# Substitutions in an antibody Fv modelled against a bacterial zinc-binding protein

## The starting design

The starting design is an antibody Fv that sits across a helix, a loop and a strand of a bacterial zinc-binding protein, possibly one domain of a larger chain. All structures and binding outcomes described here come from computation, not experiment.

Target sequence: MKKVIVLPCSGIGKPAGEIGRQAAYTLADQLRPEQCVRICLARLMIDEPDSVSLVRDNLVITLDGCPEDCARKNVERIKNKVNHAFHVTDFMNQFPELKPEGILNLGEDGSHLATRLAEHLAAEVDRLTGEGA

Starting Fv, numbered sequentially along each chain: VH: DVQLQESGPSLVKPSQTLSLTCSVTGDSRSIVGWSWIRKFPGNRLEYMGYVDLSGDTYYNPSLKSRISITRDTSKNQYYLDLNSVTTEDTATYYCANRALSYWGQGTLVTVSA VL: DIVLTQSPATLSVTPGNSVSLSCRASQSIRNFLHWYQQKSHESPRLLIKYASQSVSGIPSRFSGSGSGTDFTLSINSVETEDFGMYFCQQAFNYPLTFGGGTKLEIK

Co-folded model of the target and the binder:
Amino acid sequence: MKKVIVLPCSGIGKPAGEIGRQAAYTLADQLRPEQCVRICLARLMIDEPDSVSLVRDNLVITLDGCPEDCARKNVERIKNKVNHAFHVTDFMNQFPELKPEGILNLGEDGSHLATRLAEHLAAEVDRLTGEGA
Amino acid sequence: DVQLQESGPSLVKPSQTLSLTCSVTGDSRSIVGWSWIRKFPGNRLEYMGYVDLSGDTYYNPSLKSRISITRDTSKNQYYLDLNSVTTEDTATYYCANRALSYWGQGTLVTVSA
Amino acid sequence: DIVLTQSPATLSVTPGNSVSLSCRASQSIRNFLHWYQQKSHESPRLLIKYASQSVSGIPSRFSGSGSGTDFTLSINSVETEDFGMYFCQQAFNYPLTFGGGTKLEIK
């Protein structure tokens, strides 16, 4: 079974960043615990050897909370290919009725967005690994 | 074909640290994290925590001040340290993958004066 | 912590008959419920994942159903090798928790 690295951007001060982070936790902890490993963008930015090796050697999904694409760009510094780069705000725009309450506490709607994003990512993991075909 | 095997002392004195090793053999490419679980006399199972390939950890709050789970990926070995044990820590200790789909054989640890 | 309550605590059955084992969660866990078998002096063996999904290498007489708070493990035509302990485990929230077990024994 191929490993998938899930790299959320640390998006300080933005609900989209927290939604991406919670989605990465839900994906790795509940939905695909045999395949998915979260890594921390900050560890990748300082070239921590384990984080660099995981990104280099495995399939990678990035979750960016804003258009600066910090997670994607940091993976691209290490290798040519990010297997899928997500913009969390693009996903949120598909559910305009769900409004996150805040950053530290997303509220019920924000948590729903994170859960829905995690489910979408699980399907993408299946596509990338050929499990769901 | 992945095998997980626990090793360590079978007898530990109260107030000491219980230290166990999980050794992983076979094709470990499918393993993304390692969990520790224990089974008390009377068949109660307790999830203790995990460490993953990135070094991230989770510890059960019931154990948080006493537990440490660490890894040495170069040796394919994963470690449990449980500090300040009492007789209530007597249990069979298992290592498993993060999803709990592969389990070791278990090792009985008795805490006794 | 999410509490899982298994019933009955002990279930006596004649080989060839079918049985159902119950697991009830203290809150909704959707389908994040797994079933394990543990025979004497062995480690737990995963039987059913995500409430109803089959696991490779497990006999088809084992099946699971339920969602939310009420879950059932069914064993059609129990065989002598099936006797032992059965545990449910939730994977909805950490800490992961287990039910107290059902002992399946020969009648």
């Amino acid at each position: 079974m191929k490993k998938v690295i899930v790299l959320p951007c640390s998006g300080i001060g933005k609900p989209a960043g927290e939604i991406g982070r919670q989605a990465a936790y839900t994906l790795a902890d509940q939905l695909r615990p045999e395949q998915c490993v979260r890594i921390c963008l900050a560890r990748l930015m300082i070239d921590e050897p384990d984080s660099v090796s995981l990104v280099r050697d495995n399939l990678v999904i990035t979750l960016d909370g804003c258009p600066e694409d910090c997670a994607r760009k940091n993976v691209e510094r290490i290798k040519n290919k990010v297997n899928h780069a997500f913009h969390v705000t693009d996903f949120m725009n598909q559910f305009p009725e769900l409004k996150p309450e805040g950053i530290l506490n997303l509220g019920e709607d924000g948590s729903h967005l994170a859960t829905r994003l995690a489910e979408h990512l699980a399907a993408e993991v299946d596509r990338l690994t050929g499990e769901g075909a | 074909d992945v095998q997980l095997q626990e090793s360590g002392p079978s007898l530990v004195k109260p107030s000491q640290t219980l230290s166990l090793t999980c050794s992983v053999t076979g094709d470990s490419r499918s393993i993304v994290g390692w969990s520790w679980i224990r089974k008390f006399p009377g068949n109660r199972l307790e999830y203790m925590g995990y460490v993953d390939l990135s070094g991230d950890t989770y510890y059960n709050p019931s154990l948080k001040s006493r537990i440490s789970i660490t890894r040495d990926t170069s040796k394919n070995q994963y470690y449990l340290d449980l500090n300040s044990v009492t007789t209530e820590d007597t249990a069979t200790y298992y290592c498993a993958n993060r999803a709990l789909s592969y389990w070791g054989q278990g090792t009985l640890v008795t805490v006794s004066a | 912590d999410i509490v899982l309550t298994q019933s009955p605590a002990t279930l006596s059955v004649t080989p060839g008959n079918s049985v159902s084992l119950s697991c009830r969660a203290s809150q909704s866990i959707r389908n994040f419920l797994h079933w394990y078998q543990q025979k004497s002096h062995e480690s737990p063996r995963l039987l059913i994942k995500y409430a109803s999904q089959s696991v490779s290498g497990i006999p088809s007489r084992f099946s699971g159903s339920g969602s939310g708070t009420d879950f059932t493990l069914s064993i059609n035509s129990v065989e002598t090798e099936d006797f032992g302990m059965y545990f449910c485990q939730q994977a909805f929230n950490y800490p992961l928790t287990f039910g107290g077990g059902t002992k399946l024994e020969i009648k």

Heavy-chain Val32 and Leu53 pack against target Lys3 and Val37, while heavy-chain Tyr50 and Asp56 engage target Arg38. In CDR-H3, Arg98 pairs with target Asp29, and Ala99 and Ser101 meet the Pro33–Glu34 loop. Light-chain Phe32, Tyr50, Phe92 and Tyr94 line the target helix from Asp29 to Leu31, and light-chain Arg30 reaches target Glu119.

Each variant is compared with the working design, the best one found up to that point.

## Heavy-chain S54G

Heavy-chain S54G is predicted to boost binding. In CDR-H2, Ser54 hydrogen-bonds to the backbone of target Arg38 and, through its own backbone, to Arg43; glycine only grazes this surface. Elsewhere, heavy-chain Tyr50 gains a hydrogen bond to target Asp29, and heavy-chain Arg98 trades its Asp29 salt bridge for bonds to the Pro33 and Cys36 backbone. A smaller residue may let the loops settle differently. S54G is carried forward.

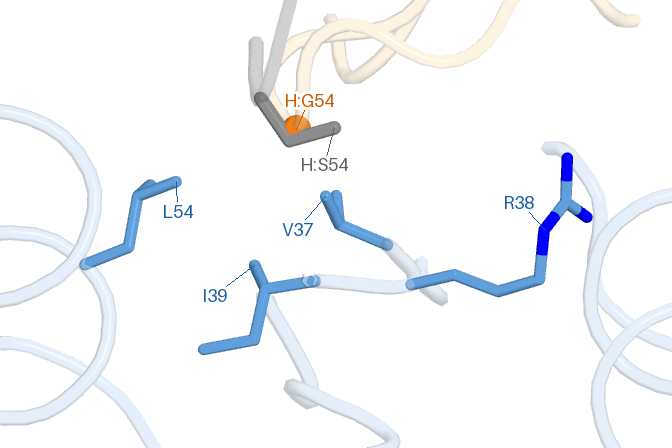
Heavy-chain S54G beside target Val37, Arg38, Ile39 and Leu54, with the old side chain in gray, the new in orange and target residues in blue. Throughout, dashed lines are the polar contacts of just the one model drawn; some don't hold up in repeat predictions, and the text doesn't count them.

## Heavy-chain S30A and R98P, light-chain Y50F

Combining heavy-chain S30A and R98P with light-chain Y50F makes predicted affinity much lower. No reliable pose emerges. Proline cannot reproduce the hydrogen bonds from Arg98 to the target backbone, and phenylalanine lacks the hydroxyl that Tyr50 offers the backbone of target Gln30. Either loss could matter, whereas Ser30 has little contact to lose.

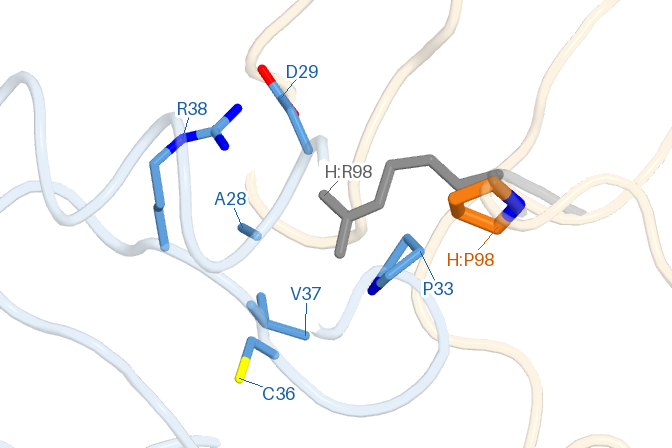
Heavy-chain R98P, laid onto the earlier design's pose, near target Ala28, Asp29, Pro33 and Cys36.

## Light-chain R30S

With light-chain R30S alone, predicted affinity decreases sharply. Serine in this CDR-L1 position cannot form the salt bridge to target Glu119, and the complex can no longer be placed with confidence. The bridge may help orient this particular design.

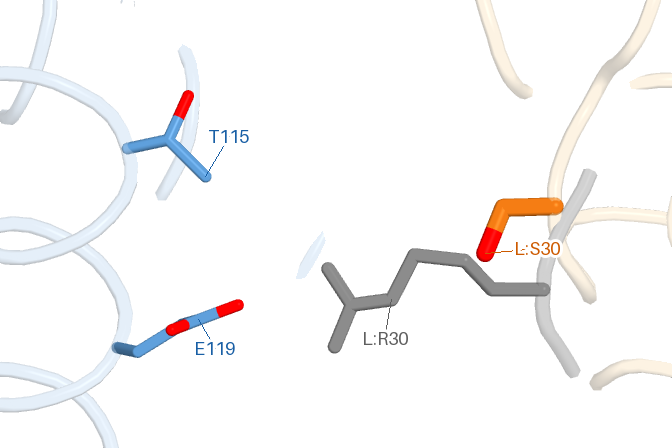
Light-chain R30S near target Thr115 and Glu119.

## Heavy-chain G54A and R98K

The variant carrying heavy-chain G54A and R98K is predicted to bind more tightly. Ala54 restores the backbone hydrogen bond to target Arg43. Lys98 gives up arginine's bonds to the target backbone and forms a salt bridge with Asp29, though it remains near the like-charged Arg38. Heavy-chain Asp52 loses a bridge to that arginine. The contributions of the substitutions cannot be separated, and both enter the working design.

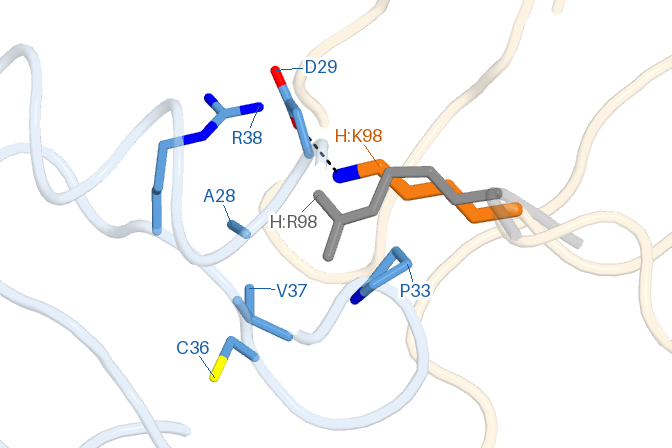
Heavy-chain R98K among target Ala28, Asp29, Pro33 and Arg38.

## Heavy-chain A54M, light-chain F32G and A91S

Predicted binding is reduced by heavy-chain A54M together with light-chain F32G and A91S. Methionine adds packing against target Ile39, Arg43, Ser51 and Leu54, but glycine abandons the contact of Phe32 with target Gln30 and Leu31. Ser91, like alanine, only brushes Gln30. Heavy-chain Arg71 also loses its salt bridge to target Asp50. These losses may outweigh the new packing.

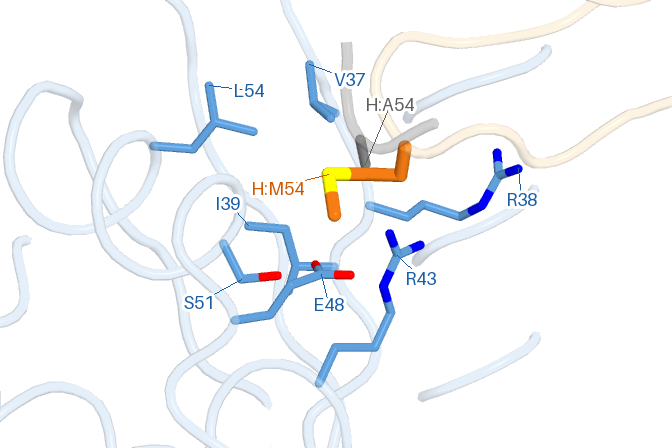
Heavy-chain A54M beside target Ile39, Arg43, Ser51 and Leu54.

## Light-chain Y94R

Light-chain Y94R is predicted to diminish binding. In CDR-L3, Tyr94 packs against target Asp29. Arginine forms a salt bridge there and hydrogen-bonds to target Tyr25, but also approaches Arg38. With heavy-chain Lys98 already serving Asp29, another positive charge probably crowds the site.

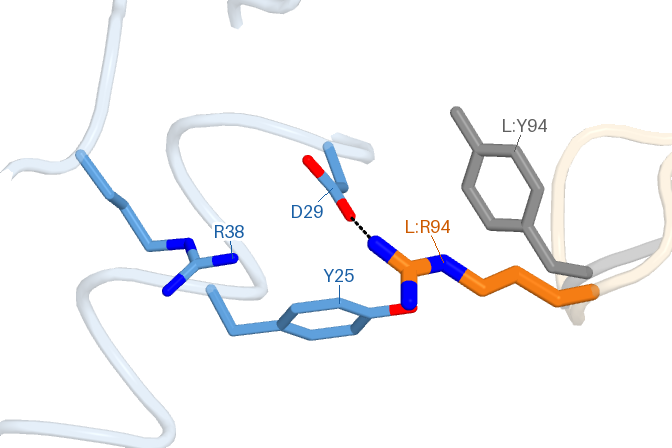
Light-chain Y94R near target Tyr25, Asp29 and Arg38.

## Heavy-chain R29P and V32I, light-chain R30Y

Predicted affinity is lower with heavy-chain R29P and V32I plus light-chain R30Y. Pro29 keeps the backbone hydrogen bond to target Lys3, and Ile32 extends valine's packing to Cys36. The visible losses fall on the light chain, where Tyr30 makes no lasting contact in place of the Glu119 bridge and Tyr50 loses its bond to the backbone of target Leu31. No single cause is isolated.

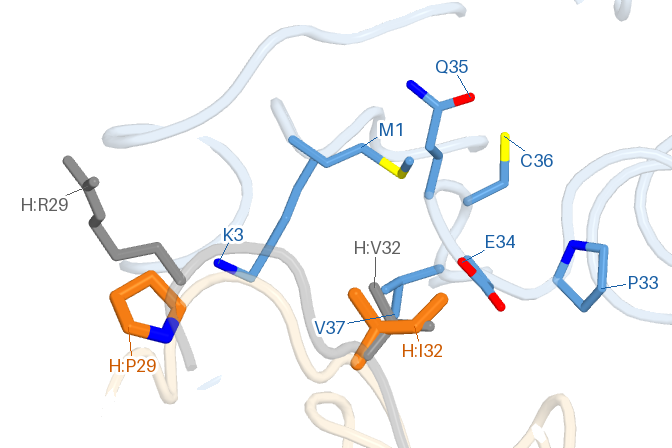
Heavy-chain V32I and R29P near target Lys3, Glu34, Gln35, Cys36 and Val37.

## Heavy-chain Y50Q and S101T, light-chain Y94F

Heavy-chain Y50Q and S101T, joined by light-chain Y94F, give a variant predicted to bind more weakly. Thr101 keeps the hydrogen bond to target Glu34 and adds packing, and Phe94 still rests on Asp29. Gln50, however, loses tyrosine's hydrogen bond to target Arg38. That is the likeliest cost, despite new contacts from heavy-chain Lys98 to Pro33 and Cys36.

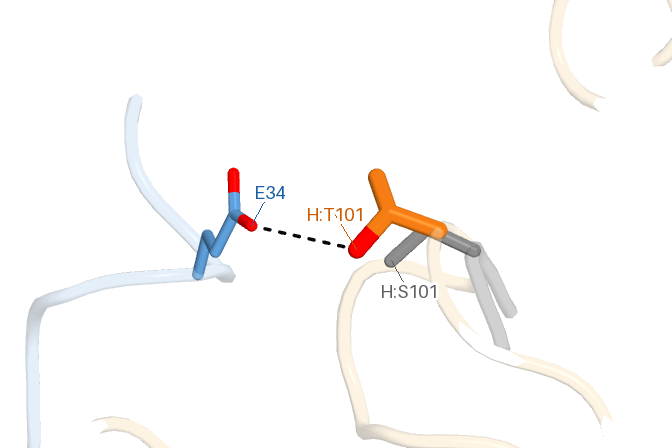
Heavy-chain S101T beside target Glu34.

## Light-chain F32I and Y94R

When light-chain F32I accompanies Y94R, predicted affinity decreases. Isoleucine only skims target Gln30 and Leu31, where phenylalanine packs, and Arg94 again pairs with Asp29 close to Arg38. Because Y94R is unfavorable alone, this says little about F32I.

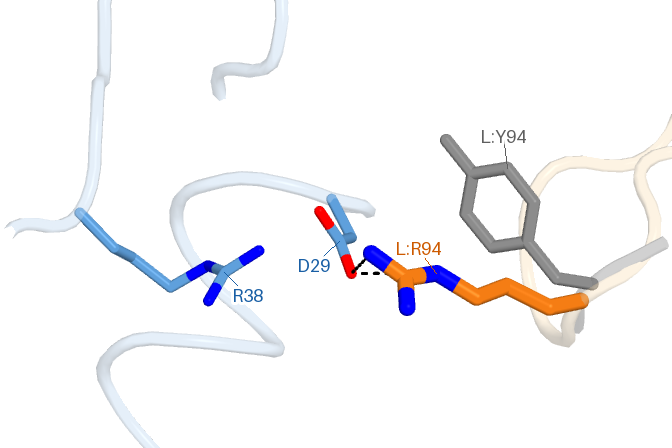
Light-chain Y94R near target Asp29 and Arg38.

## Heavy-chain I31L, light-chain R30S and F32I

Predicted affinity is higher with heavy-chain I31L and light-chain R30S and F32I. Leu31, like isoleucine, hardly meets target Lys3. Ser30 gives up the Glu119 bridge, and Ile32 packs against target Gln30 but no longer Leu31. The contacts do not explain the gain. Since R30S is strongly unfavorable alone in an earlier design, its effect appears to depend on the surrounding sequence. All three substitutions are carried forward.

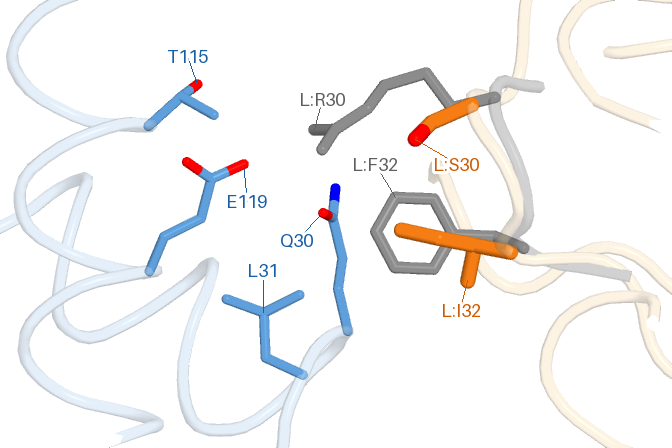
Light-chain F32I and R30S near target Gln30, Leu31, Thr115 and Glu119.

## Heavy-chain Y50F, light-chain A91K and Y94N

Heavy-chain Y50F with light-chain A91K and Y94N is predicted to diminish binding greatly. Phe50 packs on target Asp29 but has no hydroxyl for Arg38. Asn94 gives up tyrosine's packing on Asp29, Lys91 adds a charge without finding a partner, and light-chain Ile32 loses its hold on target Gln30. A new bridge from heavy-chain Asp56 to Arg38 apparently cannot compensate.

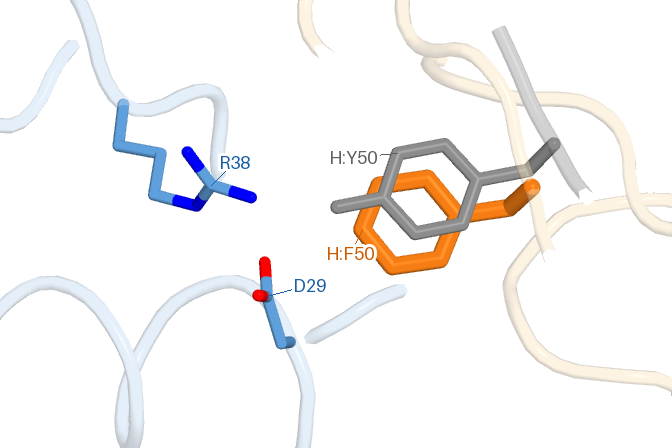
Heavy-chain Y50F beside target Asp29 and Arg38.

## Heavy-chain S30F and L31Y

Predicted binding is greatly reduced by heavy-chain S30F and L31Y. Both CDR-H1 positions start with only glancing contact. Phe30 now packs on target Met1 and Tyr31 stays marginal to Lys3, while heavy-chain Leu53 loses its packing on target Val37. The added bulk may disturb the seating of neighboring CDR-H2.

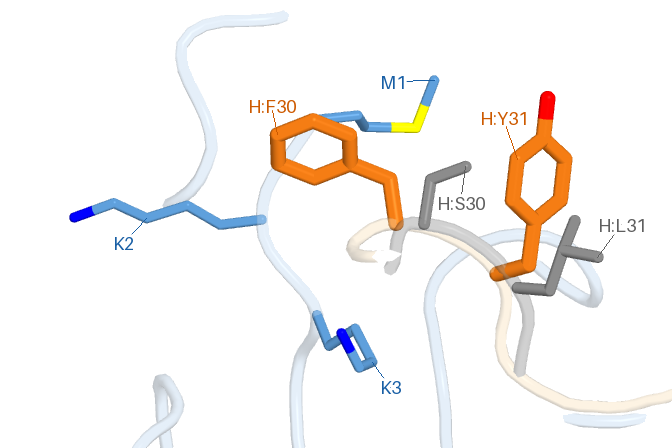
Heavy-chain S30F and L31Y near target Met1, Lys2 and Lys3.

## Heavy-chain A99R

The heavy-chain A99R variant is predicted to bind more weakly. Arginine retains alanine's packing on target Pro33 and Glu34 and adds a salt bridge to Glu34, so the contacts alone do not account for the decline. Confining and desolvating a long, charged side chain may cost more than the bridge returns.

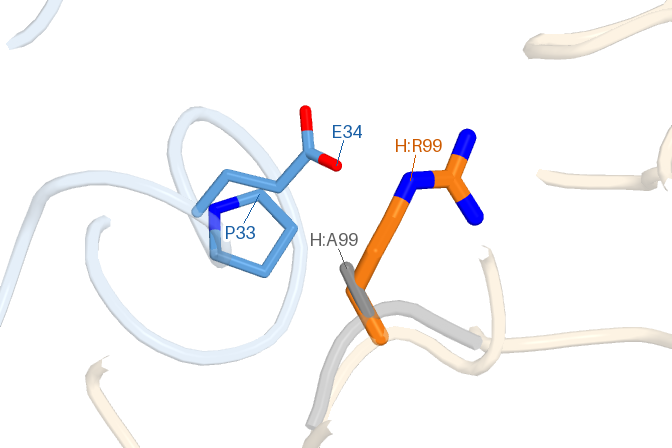
Heavy-chain A99R against target Pro33 and Glu34.

## Heavy-chain Y50L, L53F and A99T

Predicted affinity decreases steeply with heavy-chain Y50L, L53F and A99T. The variant has no dependable pose, so any explanation is tentative. Leu50 cannot hydrogen-bond to target Arg38, Phe53 brings a ring to the Lys3, Val37 and Leu54 patch, and Thr99 adds a branch beside Pro33 and Glu34.

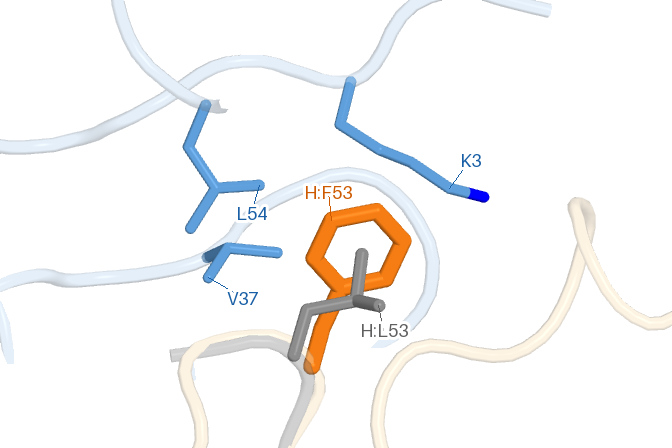
Heavy-chain L53F near target Lys3, Val37 and Leu54.

## Heavy-chain S30Q and A54G

Heavy-chain S30Q and A54G together leave predicted affinity lower. Gln30 remains peripheral, and Gly54 keeps the backbone bond to target Arg43. Heavy-chain Asp52 and Asp56 even gain bridges to target Arg38, and heavy-chain Tyr50 a hydrogen bond to Asp29. The contacts leave the decline unexplained, although glycine may make the loop more flexible.

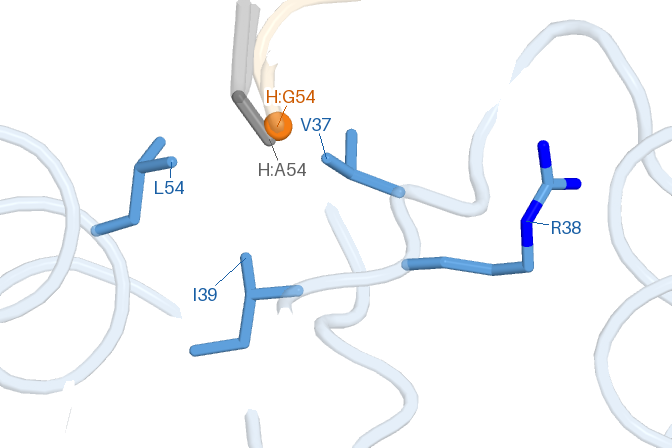
Heavy-chain A54G beside target Val37, Arg38, Ile39 and Leu54.

## Heavy-chain S30D and L53D, light-chain Y94Q

With heavy-chain S30D and L53D and light-chain Y94Q, the Fv is predicted to bind much more weakly. Asp30 hydrogen-bonds to the backbone of target Met1, and Asp53 forms a salt bridge with Lys3 but surrenders leucine's packing, including that on Val37 and Leu54. Gln94 leaves target Asp29, and heavy-chain Ser101 loses its bond to Glu34. The new polar contacts seem a poor exchange for the lost packing.

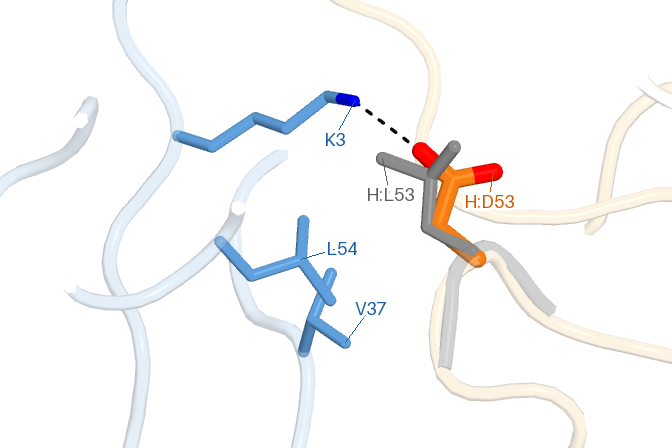
Heavy-chain L53D near target Lys3, Val37 and Leu54.

## Heavy-chain L53K and A54V

Predicted affinity is far lower for heavy-chain L53K with A54V. Lys53 packs only on target Leu54, leaving Val37 and the like-charged Lys3. Val54 keeps the Arg43 bond and adds packing on Ile39 and Arg43. Meanwhile heavy-chain Val32 loses target Glu34 and Gln35, and the backbone bond to Lys3 passes from heavy-chain Arg29 to Ser30, suggesting that CDR-H1 shifts.

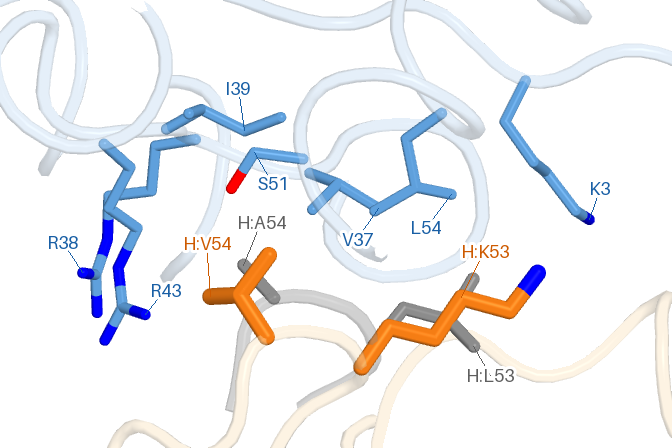
Heavy-chain A54V and L53K near target Lys3, Val37, Ile39, Arg43 and Leu54.

## The resulting design

The best design carries heavy-chain I31L, S54A and R98K and light-chain R30S and F32I. Its predicted affinity is far higher than that of the starting Fv, and its interface is modelled with confidence.

Final Fv: VH: DVQLQESGPSLVKPSQTLSLTCSVTGDSRSLVGWSWIRKFPGNRLEYMGYVDLAGDTYYNPSLKSRISITRDTSKNQYYLDLNSVTTEDTATYYCANKALSYWGQGTLVTVSA VL: DIVLTQSPATLSVTPGNSVSLSCRASQSISNILHWYQQKSHESPRLLIKYASQSVSGIPSRFSGSGSGTDFTLSINSVETEDFGMYFCQQAFNYPLTFGGGTKLEIK

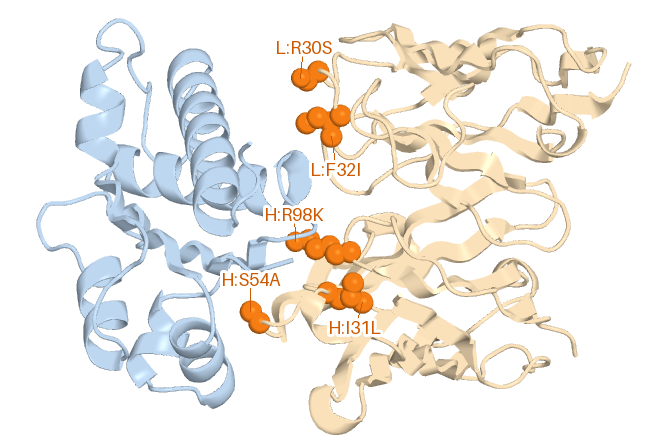
The final complex, with the target in pale blue, the binder in pale orange and side chains that differ from the start as orange spheres.

## What this target wants from a binder

The predictions favor compact hydrophobic residues, heavy-chain Val32 and Leu53, against target Lys3 and Val37, with a small residue such as alanine at heavy-chain position 54. Around target Asp29 and Arg38, they favor heavy-chain Tyr50 as a hydrogen-bond partner, heavy-chain Lys98 as the positive charge and an aromatic ring at light-chain position 94. Small heavy-chain Ala99 and Ser101 suit the Pro33–Glu34 loop.

Light-chain Ile32, Tyr50 and Phe92 hold the helix at target Gln30 and Leu31 through packing and backbone hydrogen bonds. Heavy-chain Asp56 and Arg71 supply salt bridges to target Arg43 and Asp50, whereas the bridge to Glu119 is dispensable in the final sequence.

Arginine at light-chain position 94 or heavy-chain position 99 is disfavored even though each adds a salt bridge. Evidence from combined substitutions, which is less direct, also argues against replacing heavy-chain Tyr50, placing a charge at heavy-chain position 53, or putting bulky rings at heavy-chain positions 30 and 31.